Side-chain changes in a minibinder against a Halobacterial output domain-containing protein

The target is a Halobacterial output domain-containing protein from Mycobacteriales, possibly a single domain of it: MTTQDDWAPDACTLPTSERPLRIAAFSDLFGHVLRWTRSETTRLDLVLPSDIESAARDLAGRESECCSFFTFTFEVADDHLVMHICVPTSQVVVLDAIETRVSS

The starting design is a 76-residue minibinder: HPFPSREENRAQRRVRYNRALREYRVEARRVVRSTDPEERRATRELGMMQYRVYTEEGVPDPALLEEARRLIAALQ

The two are predicted to dock like this:
């Protein structure tokens, strides 16, 4: 059911159009974000607990197949994981949408 | 809590959204005169997405957002 909390278009009808629909799929991940930084216009960095690394990598893999404009990379530290989400300049609005969902 | 602060983040988003809308205005005004259908379609799609995403009251400049709406319509 689409609601005010789901900014994606109401139809799965956009050309190359799965981009906005996948933001809702990220929502459980975003609840675990310890902190985040918009390090560049085209780059968003999420600090996550180490224990969800498998879930984060799995989501990144699925989103990369669905929306080829994402680039996901990961840095693993002793007690946390950093997920880097990068997009081309033409897709900055998608990253803006993700950032608004991550900020509570 | 997010870092930077909620207010700092909102101010940064305001700057980014308005920059994106101003850049869109420049590009869309050029593309309105283009006969390349792929260029017109891609520019229209970007504008539609910006119009849907940049919705938080008080963050995007309403005049820039309204102009984007008009340019999106001109690209149909």
């Amino acid at each position: 059911m689409t609601t005010q909390d789901d900014w994606a278009p109401d139809a799965c009808t956009l050309p190359t159009s799965e981009r906005p629909l996948r933001i809702a799929a990220f929502s459980d991940l975003f609840g675990h974000v310890l902190r985040w930084t918009r390090s560049e216009t085209t780059r968003l960095d999420l600090v996550l607990p180490s224990d969800i690394e498998s879930a984060a990598r799995d989501l990144a893999g699925r989103e990369s197949e669905c929306c080829s404009f994402f680039t996901f990379t990961f840095e693993v530290a002793d007690d946390h994981l950093v997920m880097h989400i990068c997009v081309p300049t033409s897709q900055v609005v998608v990253l803006d949408a993700i950032e608004t969902r991550v900020s509570s | 809590h997010p870092f930077p602060s909620r207010e700092e983040n909102r101010a940064q988003r305001r700057v980014r959204y308005n920059r994106a809308l101003r850049e869109y205005r420049v590009e869309a005004r050029r593309v309105v005169r283009s006969t390349d259908p792929e260029e017109r379609r891609a520019t229209r799609e970007l504008g539609m997405m910006q119009y849907r995403v940049y919705t938080e009251e008080g963050v995007p400049d309403p005049a820039l957002l309204e102009e984007a709406r008009r340019l999106i319509a001109a690209l149909q």

The site spans a target helix and neighbouring strands. On the strands, binder F3 rests against target R35, and binder N9 lies against target W36 while hydrogen bonding to E99 on the target helix. Binder R16 sits beside the like-charged target R38 and forms salt bridges with target D96 and E99. The binder's Y17, V53 and Y54 surround D96, with Y54 supplying a hydrogen bond. Its second helix also covers a hydrophobic patch, target V93, V94 and A97, using M49, Q50, V53 and Y54.

All structures and binding effects here are computed predictions, not experimental findings. Each round makes one mutation in the reference, the best binder so far.

Round 1. M49L is predicted to destabilize the complex. On the binder's second helix, methionine touches target V93 and V94, whereas the shorter, branched leucine reaches only V93, and the binder shifts. Both side chains are hydrophobic, and the lost contact alone does not establish the cause. M49 stays.

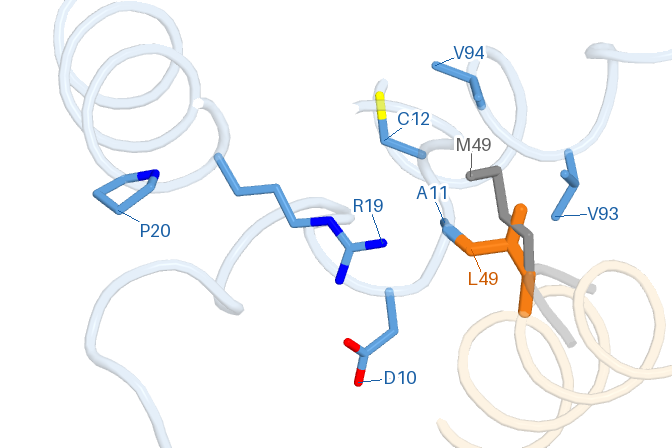
M49L near target D10, A11, C12, R19, P20, V93 and V94, with the old side chain gray, the new one orange and target residues blue. Dashes in these pictures mark polar contacts in a single prediction; the text counts only contacts that most of the models share.

Round 2. P2R leaves predicted affinity about the same. The pose moves, but neither proline nor arginine in this N-terminal loop holds a contact with the target, so the added charge apparently finds no partner. The starting design remains the reference.

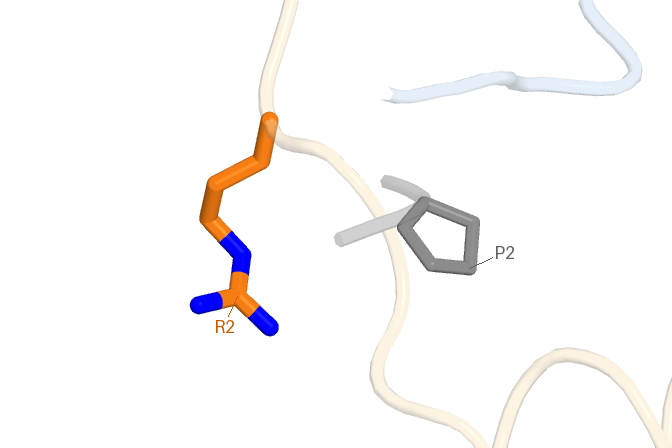
P2R, with the old binder laid onto the new pose and no target residue close enough to draw.

Round 3. E57S is expected to enhance affinity. The glutamate on the second helix has no lasting contact, while serine settles against target T100. As the binder repositions, its E56 gains a salt bridge with target R101 and its Y54 loses touch with target V93. A small, neutral side chain may let this part of the helix approach more closely. E57S is carried forward.

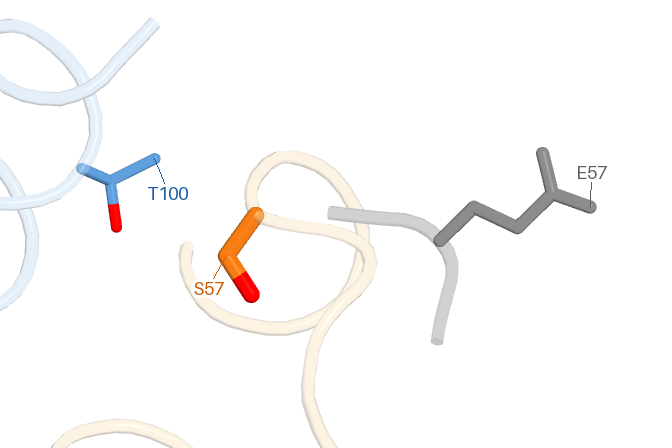
E57S beside target T100, with the old binder laid onto the new pose.

Round 4. H1N is predicted to be tolerated, with no gain. The binder's first residue has no steady partner as either histidine or asparagine, which probably explains the indifference. The reference keeps H1.

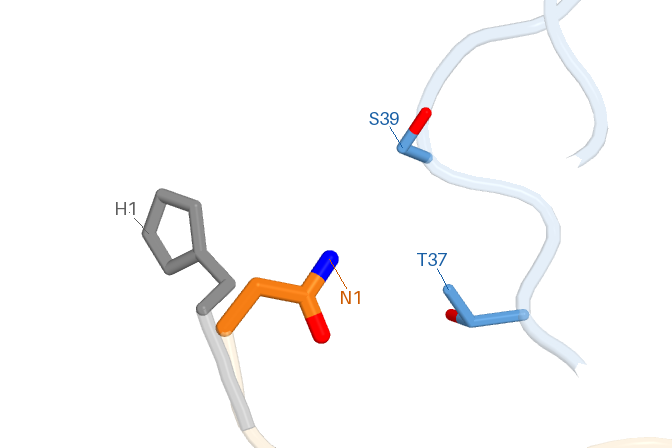
H1N with target T37 and S39.

Round 5. With F3Q, predicted affinity is essentially unchanged. In the reference, this loop phenylalanine lies across target strand residues R35, W36, T37 and V47. Glutamine keeps the R35 contact and hydrogen bonds to T37, perhaps offsetting the lost packing. Meanwhile, target E99 exchanges its hydrogen bond with binder N9 for one with binder Y17. The mutation is not kept.

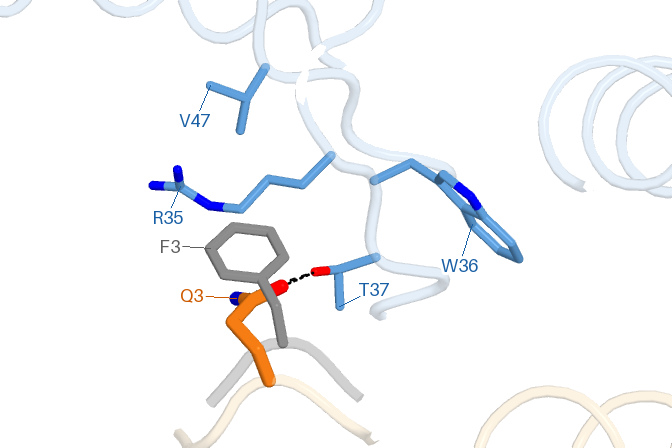
F3Q with target R35, W36, T37 and V47.

Round 6. M49Q is level with the reference by the score. Methionine now touches target L14, V93 and V94, and glutamine retains only V93. Since leucine also gives up V94 in round 1, that loss cannot by itself explain the earlier penalty. A flexible chain may fit better than leucine's branched one, though the two rounds use different references. M49 is retained.

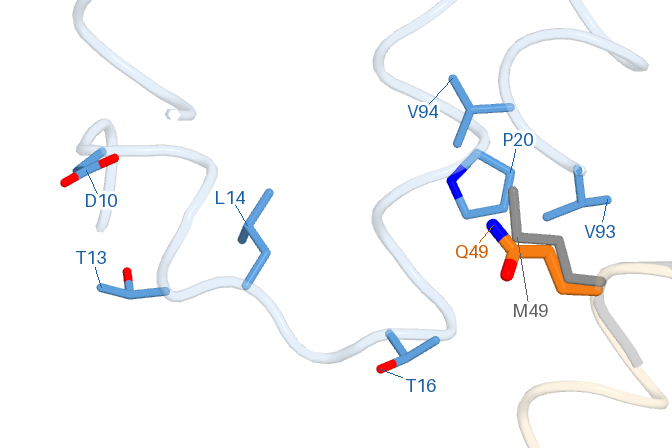
M49Q with target D10, T13, L14, T16, P20, V93 and V94.

Round 7. Y54M is predicted to be severely damaging. The tyrosine on the second helix both leans on target D96 and hydrogen bonds to it; methionine, lacking the ring and hydroxyl, holds no contact. Binder Q50 also lets go of target V93, and binder S57 of target T100. A salt bridge gained between binder R16 and D96 does not compensate. The tyrosine seems to anchor its helix, and it stays.

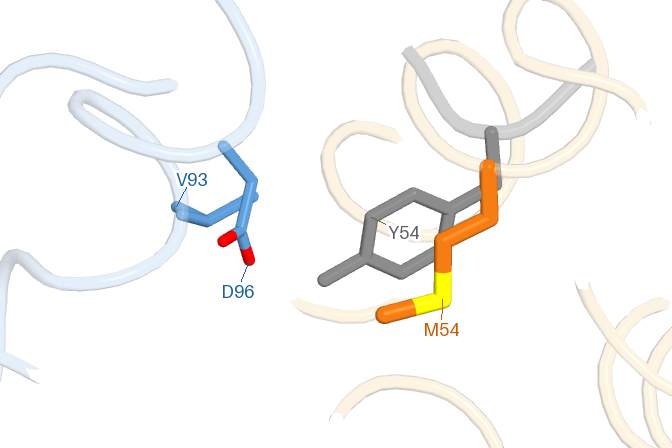
Y54M with target V93 and D96.

Round 8. L46Q has little effect on predicted affinity. Leucine on the second helix only grazes target V93, and glutamine only grazes target S90. Such a peripheral position probably has little preference between hydrophobic and polar groups. The reference is unchanged.

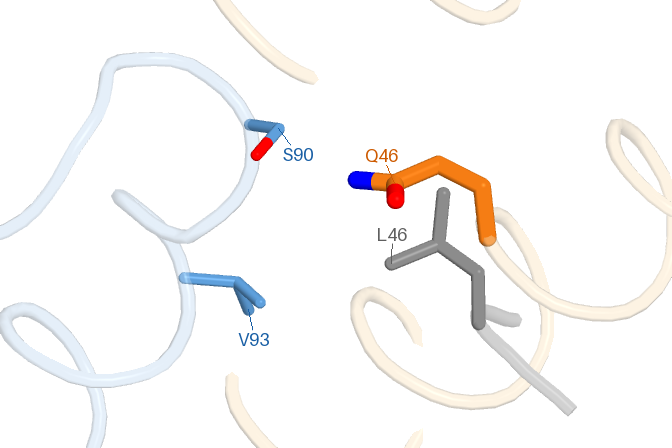
L46Q with target S90 and V93.

Round 9. P60A is predicted to stabilize the complex. Neither residue in this loop after the second helix makes a steady target contact. Elsewhere, the hydrogen bond to target E99 passes from binder N9 to Y17, but the same exchange brings no gain in round 5, so the contacts do not explain the result. Removing proline's backbone constraint might help. P60A joins E57S in the reference.

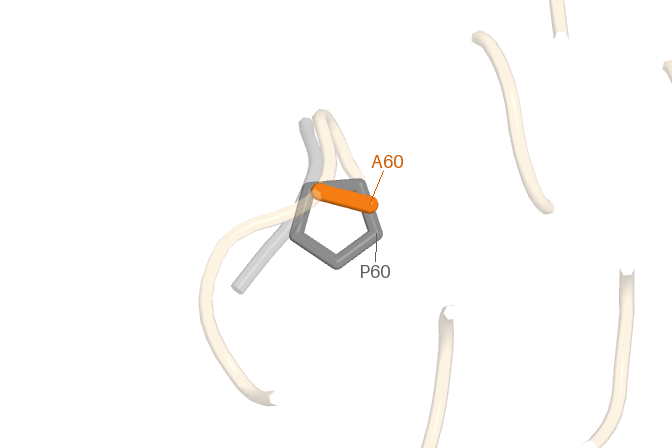
P60A, with no target residue near enough to draw.

Round 10. F3T is predicted to be neutral. The small threonine gives up the ring's spread over target R35, W36, T37 and V47 and merely brushes R35. The binder shifts, and its R52 gains a hydrogen bond to the backbone of target D6. Either that bond compensates or the ring contributes less than its contacts suggest. F3 stays.

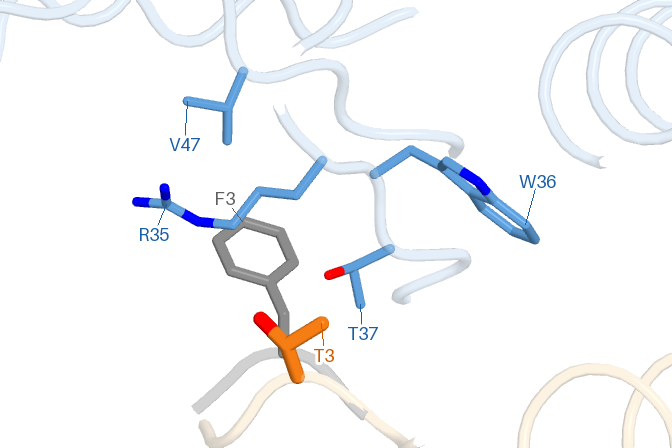
F3T with target R35, W36, T37 and V47.

Round 11. After R52G, predicted affinity is about where it was. The arginine on the second helix has no persistent partner, and glycine makes only glancing contact with target A11 in an altered pose. Glycine usually weakens a helix, but no net cost is apparent here. The reference keeps R52.

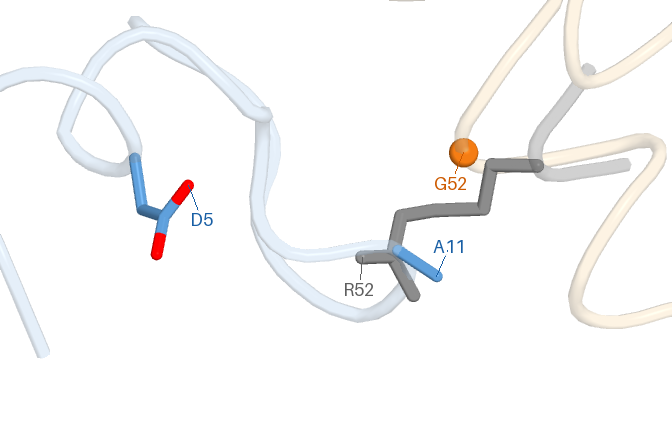
R52G with target D5 and A11.

Round 12. R6S is expected neither to enhance nor to reduce affinity. Arginine, early in the first helix, just skims target S103. With serine the pose moves and that contact disappears, suggesting it is worth little. The mutation is set aside.

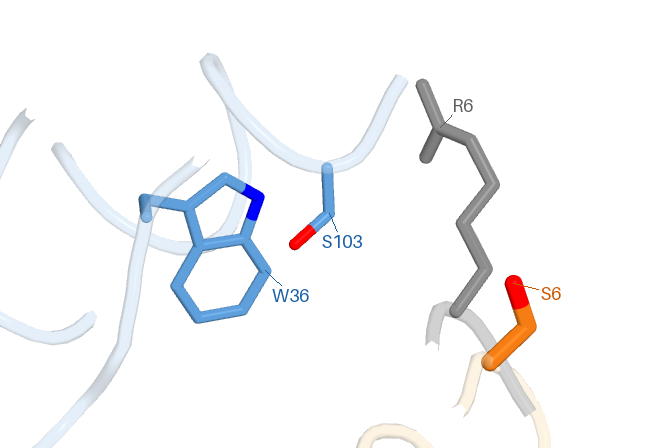
R6S with target W36 and S103.

Round 13. F3I is comparable to the reference by the score. Isoleucine is hydrophobic but does not reproduce the ring's coverage of the target strands, keeping only a faint contact with R35 as the binder shifts. With glutamine and threonine also tolerated, an aromatic residue appears optional here. F3 remains.

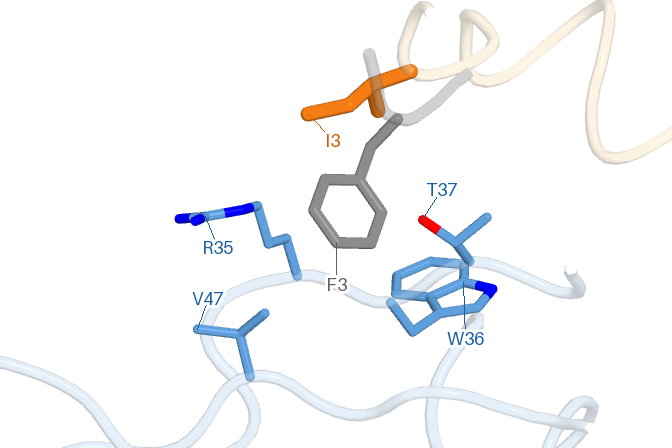
F3I with target R35, W36, T37 and V47.

Round 14. Y17P is expected to reduce affinity sharply. Tyrosine on the first helix rests on target D96 and hydrogen bonds to target E99, and proline does neither. In the shifted pose, binder V53 also leaves D96, although binder Y54 regains target V93. Proline lacks the backbone NH that a helix uses for hydrogen bonding, so distortion may compound the loss of the ring. Y17 is kept.

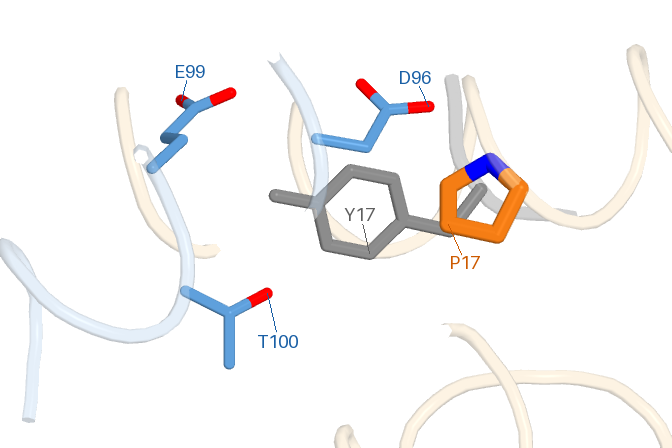
Y17P with target D96, E99 and T100.

Round 15. With R13M, predicted affinity is higher. Arginine on the first helix lies against target E99 without forming a salt bridge; methionine keeps that contact and adds target S103. The binder resettles, its R10 hydrogen bonds to S103, and its Y17 trades the bond to E99 for bonds to target T100 and the D96 backbone. The position seems to reward packing more than charge, though the rearrangement may share the credit. R13M enters the reference.

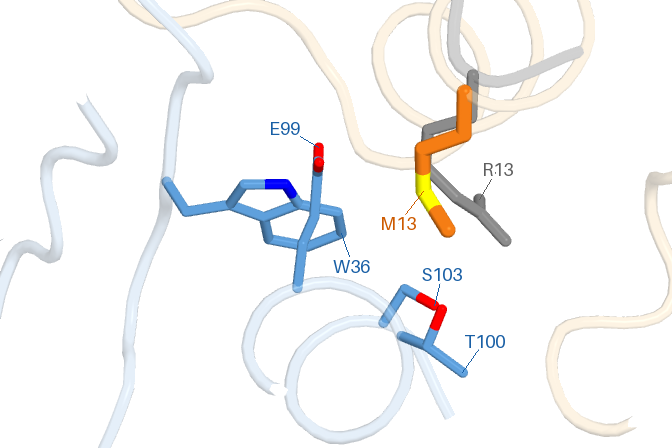
R13M with target W36, E99, T100 and S103.

Round 16. V26A makes no appreciable difference to predicted affinity. Neither side chain at this first-helix position engages the target. The pose shifts and binder R52 moves away from the like-charged target R101, without evident benefit. V26 stays.

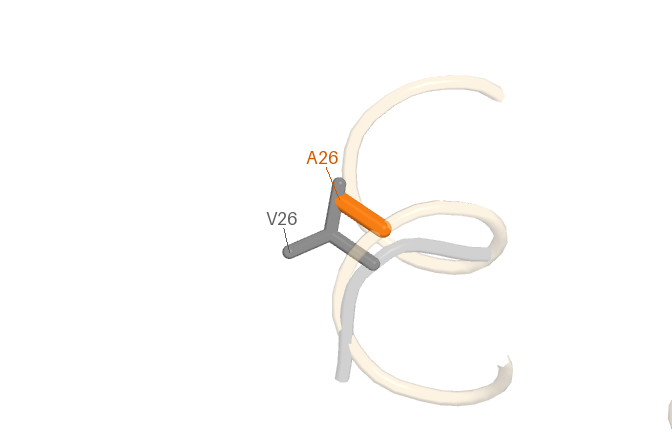
V26A, with no target residue within drawing distance.

Round 17. V53F is predicted to be tolerated, without advantage. Valine on the second helix touches target D96 and A97. With phenylalanine the binder shifts, keeping A97, losing D96 and forming a hydrogen bond from this residue's backbone to target T100. These changes may roughly cancel, and V53 is retained.

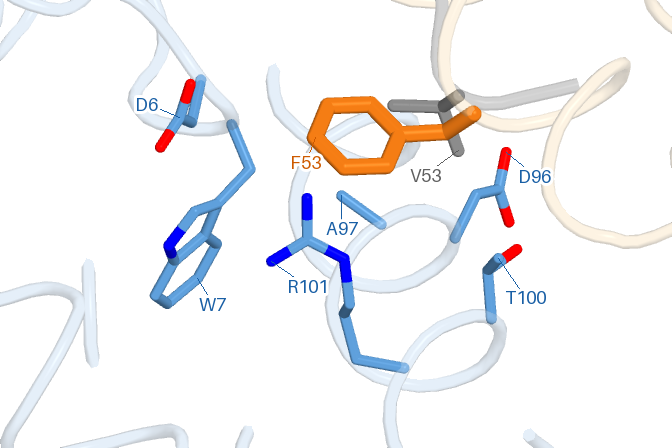
V53F with target D6, W7, D96, A97, T100 and R101.

Round 18. Y17F leaves the modelled complex about as stable as before. Removing the hydroxyl removes the hydrogen bonds to target T100 and the D96 backbone, but the ring still lies on D96. Binder R52 also moves away from target R101. Taken with round 14, this suggests that ring packing, an intact helix or both matter more than the hydroxyl. The reference keeps Y17.

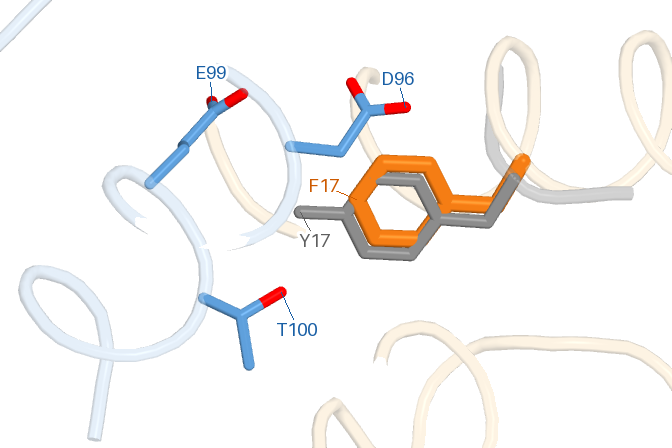
Y17F with target D96, E99 and T100.

The best design is the reference from round 15, carrying R13M, E57S and P60A. Its predicted affinity is far higher than that of the start, and its interface is modelled with confidence.

Its sequence is: HPFPSREENRAQMRVRYNRALREYRVEARRVVRSTDPEERRATRELGMMQYRVYTESGVADPALLEEARRLIAALQ

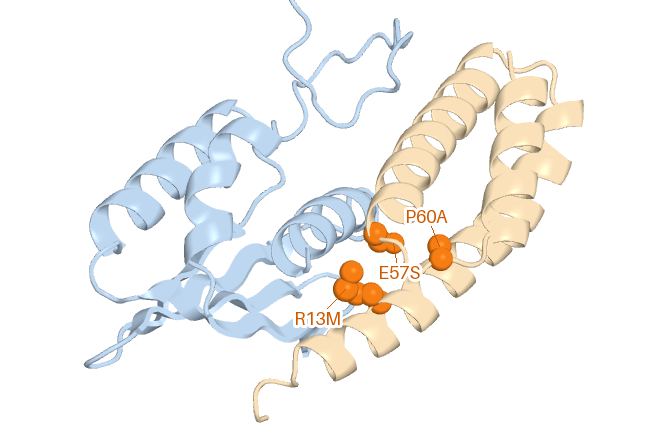
The whole final complex, with the target pale blue, the binder pale orange and side chains that differ from the start as orange spheres.

Against this target, the predictions favor a binder that holds target D96 between two aromatic residues. Binder position 54 does well with tyrosine, which offers both packing and a hydrogen bond, while position 17 accepts tyrosine or phenylalanine. Further along the target helix, they favor methionine over arginine at binder position 13, against target E99 and S103. They also prefer serine to glutamate at binder position 57, against target T100, with binder E56 pairing with target R101. Alanine is preferred to proline at binder position 60, for reasons the contacts leave open.

Around this core, binder R16 pairs with target E99, binder N9 holds target W36, and binder Q50 covers target V93, though none is tested by mutation. Binder positions 1, 2, 3, 6, 26, 46, 52 and 53 accept the substitutions tried, and position 49 accepts glutamine. The predictions argue against leucine at 49 and, much more strongly, against methionine at 54 or proline within the helix at 17.